The binder covered a patch of gammaproteobacterial elongation factor Tu where short stretches of strand met a pair of loops and a small helix bearing phenylalanines.

Target sequence: MKRYDVLALIELSVEVPMPKVKGVVSGYSPHHKFHQVECLVSGVHTYPDDKVLYPGMTVMAKIKFASWEFFGSEIRIGDVFEVRELDRVVGKGVVKEIF

Starting minibinder, 63 residues: MKPAFKRVLERAREIAKNSFREALREGREAIEELHARGEITDWEFIGYMEMLQMFVNKLERAQ

All the starting contacts came from the binder's third helix. At one end, W43 lay against target V44, K64, F65 and A66. In the middle, E50 hydrogen-bonded to target S42 and S67, while M51 and M54 leaned on target F70. At the far end, N57, K58 and R61 gathered around target E38.

Every structure here was computed and every binding outcome inferred from those models, with nothing measured. At each step, a script made changes to the best design so far, the incumbent.

## Step 1: Positions 50 and 51

The E50→S/M51→I variant, modelled with the target, was seemingly a far weaker binder than the starting design. It could not be placed reliably, so only the old contacts offered clues. Serine was probably too short to reach target S42 and S67 as glutamate had, and isoleucine may have fitted poorly against target F70. The starting design stayed.

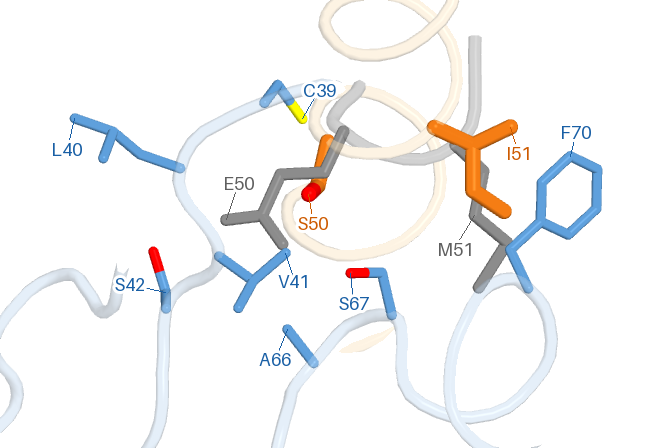
E50→S/M51→I laid onto the earlier pose, with old side chains gray, new ones orange and target residues, including S42, S67 and F70, blue. Only one of the repeated predictions is pictured each time, with dashes for its possible hydrogen bonds; the text follows the consensus of the predictions, so the two can differ.

## Step 2: Positions 51 and 62

M51→A/A62→E improved predicted binding, and both changes were carried forward. Alanine kept the methionine's contact with target F70 but gave up target S67, and binder Y48 now joined in against F70. Perhaps the smaller side chain let the aromatic rings meet. Position 62 made no lasting target contact before or after, though a contribution from it could not be excluded.

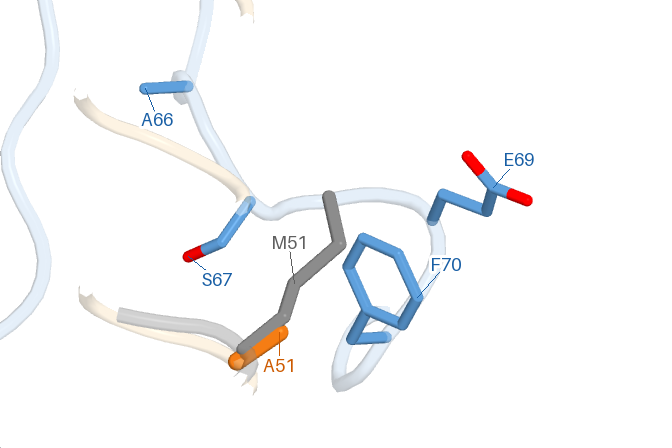
M51→A beside target A66, S67, E69 and F70.

## Step 3: Positions 26 and 36

Following E26→A/A36→E, the target was predicted to be bound about as well as by the incumbent. Both positions sat in the binder's second helix, and neither engaged the target in either form. The pair in effect moved a negative charge between sites outside the interface, and it was not kept.

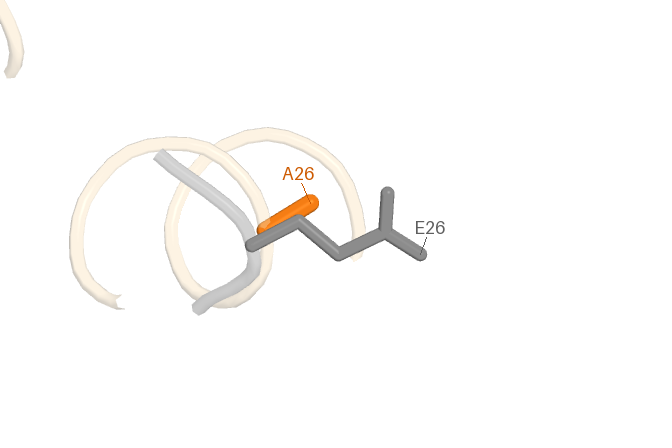
E26→A, with no target residue near enough to draw.

## Step 4: Positions 50 and 57

In the modelled complex, the E50→N/N57→K variant appeared to be a weaker binder, and it was set aside. Asparagine kept hydrogen bonds to the target's S42 backbone and to S67, but lost the bond to the S42 side chain and the packing against V41 and S42. Binder K57 rested against target E38 without the old backbone hydrogen bond. Binder M1 and F5 gained contact with target F70, and M1 with target E69, apparently too little to compensate.

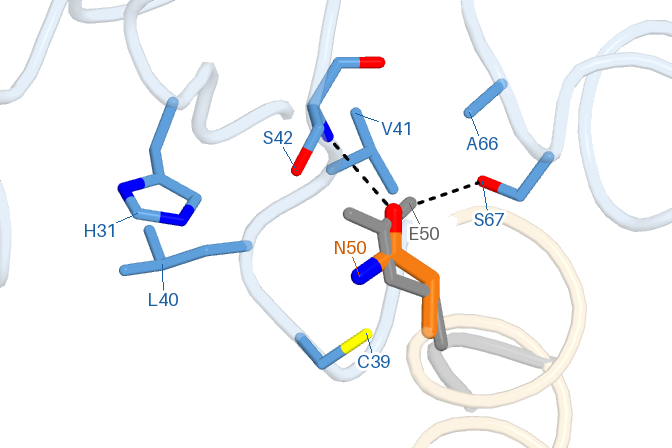
E50→N among target residues including V41, S42 and S67.

## Step 5: Positions 47 and 50

G47→N/E50→L made computed binding far worse, and the incumbent stood. No dependable arrangement of the complex emerged. Leucine's side chain could not replace the glutamate's hydrogen bonds to the target serines. Binder G47 had only grazed target A66, S67 and F70, and adding a side chain there may have crowded them.

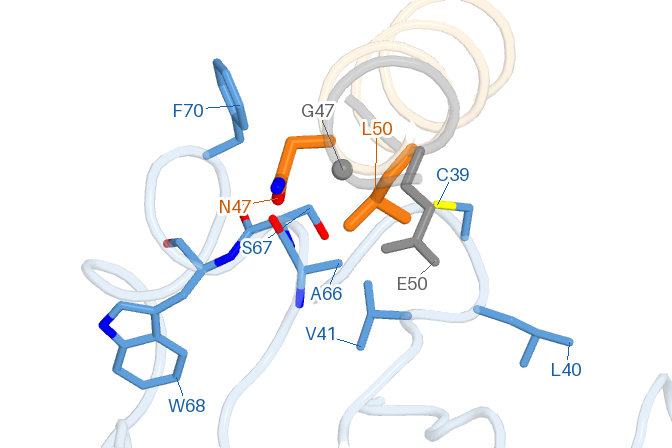
G47→N/E50→L laid onto the earlier pose, near target V41, A66, S67 and F70.

## Step 6: Positions 46 and 57

After I46→P/N57→D, the target was expected to be bound far more weakly than by the incumbent, and the pair was dropped. The binder's position became uncertain. I46 had rested on target A66, and proline, lacking a backbone NH, probably disturbed the binding helix. Aspartate would also have put a negative charge beside target E38. Either could have accounted for the loss.

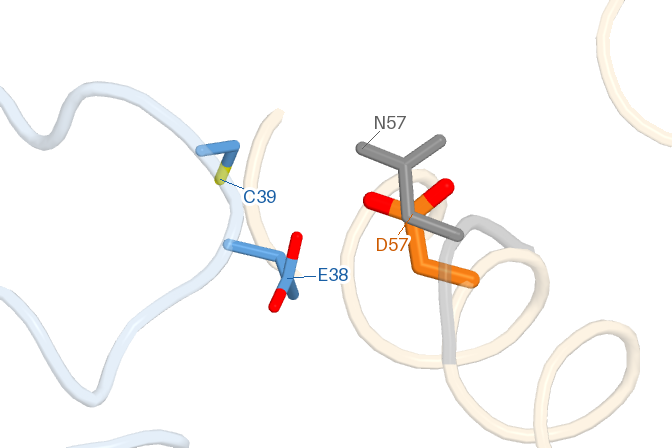
N57→D beside target E38 and C39.

## Step 7: Positions 43 and 51

The W43→K/A51→V variant looked a far weaker binder when modelled, and it was discarded. The prediction gave no trustworthy view of its contacts. A thin, charged lysine was presumably a poor substitute for the broad indole spanning target V44, K64, F65 and A66, while valine added a branched side chain, less suited to a helix, beside target F70.

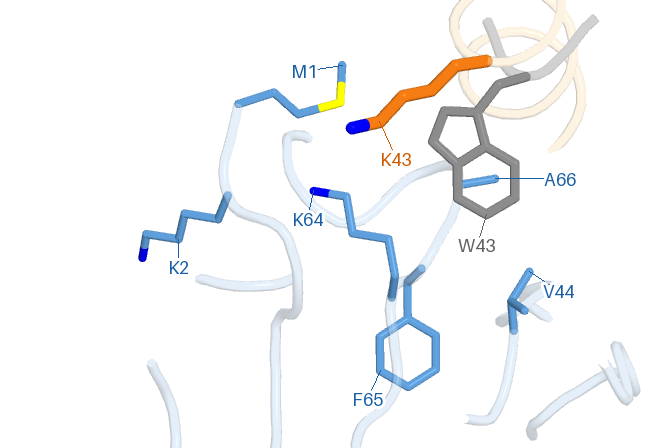
W43→K laid onto the earlier pose, with target V44, K64, F65 and A66.

## Step 8: Positions 43 and 54

W43→I/M54→F sharply weakened predicted binding, so neither change was kept. Both positions stayed hydrophobic, yet the binder found no convincing place on the target, suggesting that shape mattered. Isoleucine offered much less surface than tryptophan, and a rigid phenyl ring may not have fitted where flexible M54 had nestled among target V37, C39, F70 and F71.

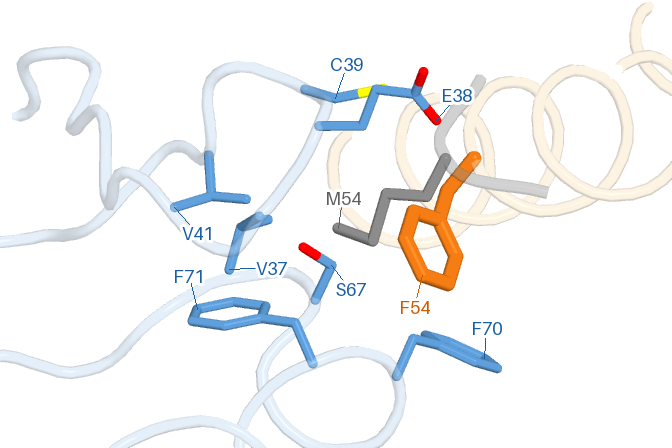
M54→F among target residues including V37, C39, F70 and F71.

## Step 9: Positions 18 and 26

Following N18→T/E26→A, the target was predicted to be bound far better, and this variant became the incumbent. Neither position, in the first and second helices respectively, held a steady target contact before or after. Elsewhere, the backbone of binder M1 gained a hydrogen bond to target E69, and M1 and F5 closed onto target F70.

The effect was presumably indirect, perhaps through the way the binder's helices settled together, but the contacts did not show how. E26→A had made little difference alongside A36→E, which hinted at a role for N18→T without isolating it.

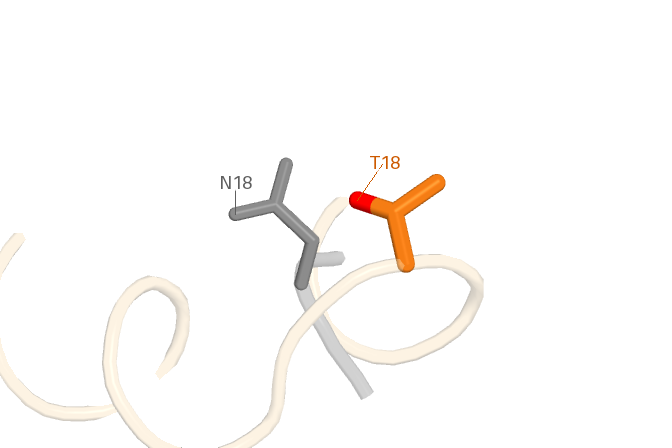
N18→T, with the old binder laid onto the new pose and no target residue close enough to draw.

## Step 10: Positions 43 and 58

Modelled with the target, the W43→L/K58→R variant was seemingly a weaker binder, and the incumbent remained. Leucine held on to target A66 but no longer reached V44, K64 or F65. Arginine kept the lysine's packing against target E38 and added a salt bridge to it. The likeliest reading was that the new charge pair could not repay the lost tryptophan surface.

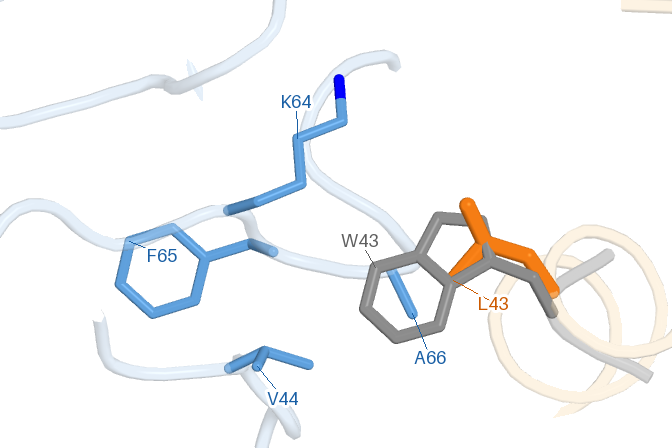
W43→L beside target V44, K64, F65 and A66.

## Step 11: Positions 51 and 57

A51→L/N57→K made the design bind far worse in the prediction, and it was not retained. Locally, little seemed amiss: leucine touched target S67 as well as F70, and lysine preserved both the packing and the backbone hydrogen bond at target E38. However, binder F5 and Y48 came away from target F70, and M1 lost its bond to target E69. Leucine's bulk may have displaced them, although N57→K could have shared the blame.

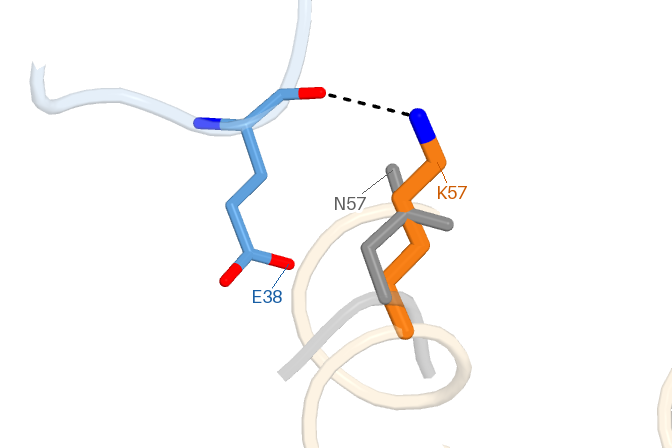
N57→K beside target E38.

## Step 12: Positions 43 and 54

With W43→Y/M54→H, the target was expected to be held far more weakly than by the incumbent, which stayed. Tyrosine touched target A66 and hydrogen-bonded to its backbone, but left V44, K64 and F65. Histidine bonded to the target's E38 backbone and to E74, but left C39, F70 and F71. Binder E50 also stopped packing against target S67. The new hydrogen bonds apparently did not make up for the lost nonpolar packing.

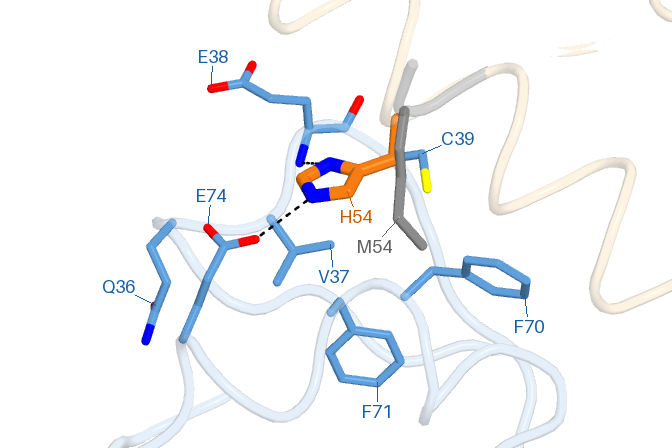
M54→H with target residues including V37, E38, F70, F71 and E74.

## Step 13: Positions 48 and 50

The Y48→Q/E50→Y variant emerged from modelling as a far weaker binder and was rejected. It sat differently on the target, with Y50 against target V80 and K92 and hydrogen-bonded to E82. Glutamine at 48 made no persistent contact where tyrosine had met target F70. The bulky ring at 50 probably could not occupy the glutamate's place between the target serines.

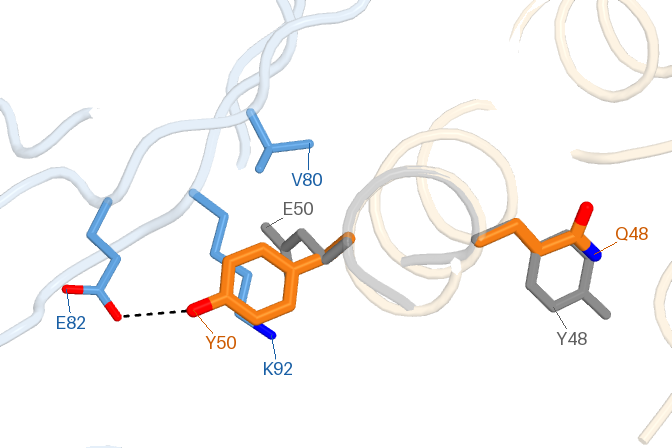
Y48→Q/E50→Y with target V80, E82 and K92, the old binder laid onto the new pose.

## Step 14: Positions 50 and 58

E50→Y/K58→F greatly reduced computed binding, leaving the incumbent in place. The binder again shifted, and Y50 again met target V80, E82 and K92. Phenylalanine at 58 lost the lysine's contact with target E38 and found no stable replacement. Seeing this relocation with different partner changes pointed to the shared tyrosine as its cause.

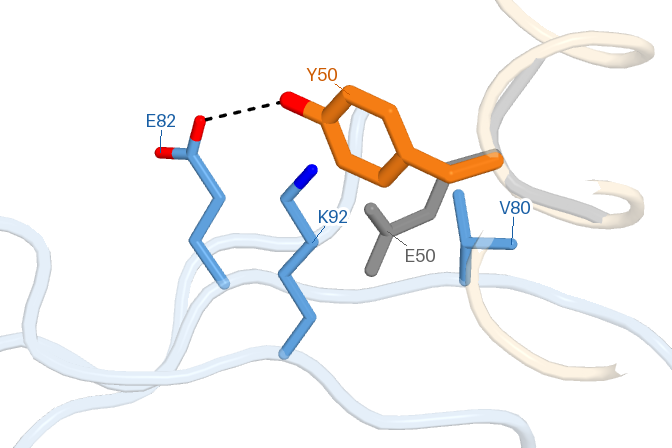
E50→Y near target V80, E82 and K92, with the old binder superimposed on the new pose.

## Step 15: Positions 1 and 50

Following M1→K/E50→T, the target was predicted to be bound far less well, and the pair was abandoned. The model settled on no clear binding mode. Threonine had a hydroxyl but probably lacked the reach to bridge target S42 and S67, and lysine put a charged side chain where binder M1 had lain against target F70.

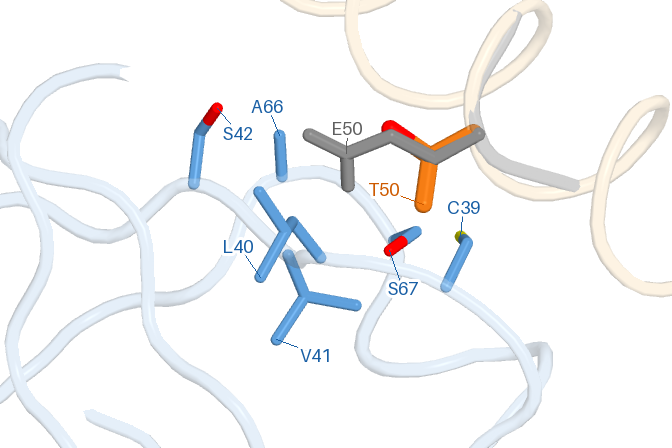
E50→T laid onto the earlier pose, near target C39, V41, S42 and S67.

## Step 16: Positions 50 and 51

The E50→H/A51→S variant, as modelled, seemed a far weaker binder and was not adopted. Its placement was too uncertain to read contacts from. Histidine lacked the negative charge and flexible reach that had suited the target serines. Serine at 51 stayed small but brought a hydroxyl to target F70, with an effect that could not be separated from the histidine's.

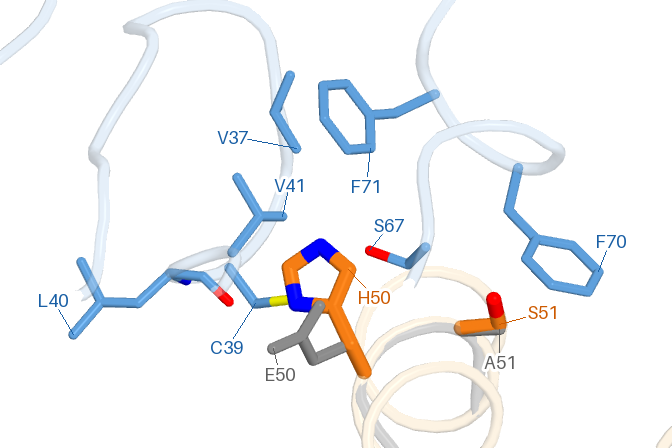
E50→H/A51→S laid onto the earlier pose, near target C39, V41, S67 and F70.

## Step 17: Positions 5 and 46

F5→M/I46→M left predicted binding about the same, so the incumbent was kept. Methionine at 5, in the first helix, lost the phenylalanine's contact with target F70. Methionine at 46 retained target A66 and stretched to S42, while binder R61 gained packing against target E38. Gains and losses may have cancelled, or each may have mattered little.

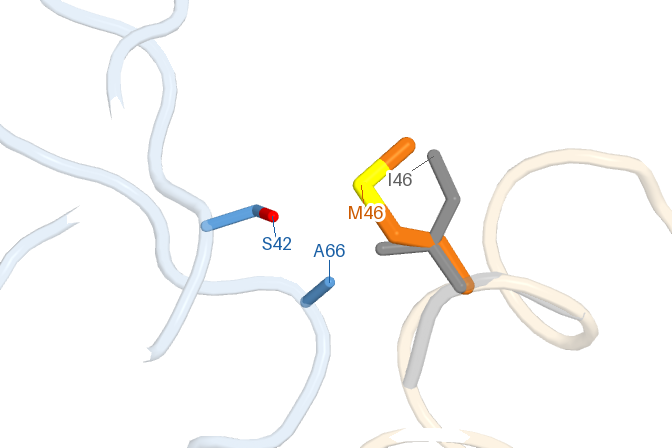
I46→M beside target S42 and A66.

## The resulting design

The best design came from step 9 and carried N18→T/E26→A/M51→A/A62→E. It was predicted to bind far better than the start, with a confidently modelled interface, although only A51 among the changed residues steadily touched the target.

Final sequence: MKPAFKRVLERAREIAKTSFREALRAGREAIEELHARGEITDWEFIGYMEALQMFVNKLEREQ

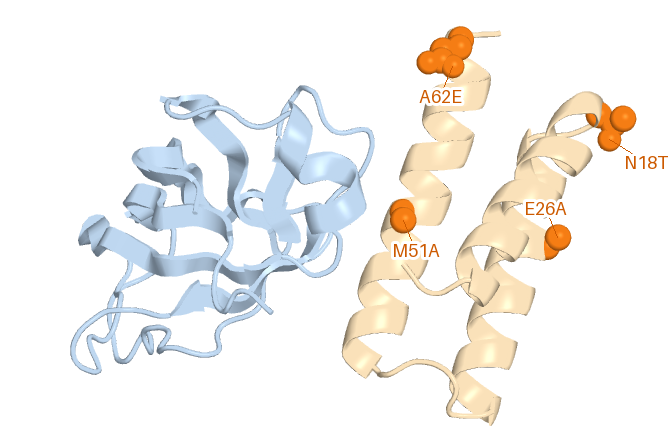
The whole final complex, with the target pale blue, the binder pale orange and side chains that differ from the start as orange spheres.

## What the target wanted

The predictions favored a helix anchored by binder W43, E50 and M54, with the caveat that changes always came in pairs. Position 43 called for a broad aromatic surface across target V44, K64, F65 and A66. Position 50 called for glutamate, long enough to lie against target V41 while accepting hydrogen bonds from S42 and S67. Position 54 suited a flexible hydrophobic chain among target V37, C39, F70 and F71. Every variant replacing any of these was predicted to bind worse.

Around target F70, the models favored alanine at binder position 51, with M1, F5 and Y48 sharing the ring. Near target E38, they favored a neutral hydrogen-bonding side chain at 57, with positive charges at 58 and 61. Position 46 appeared to accept either isoleucine or methionine against target A66. The predictions argued against proline in the binding helix, added bulk at 47 or 51, an acid facing target E38, and trading broad hydrophobic packing for new polar contacts.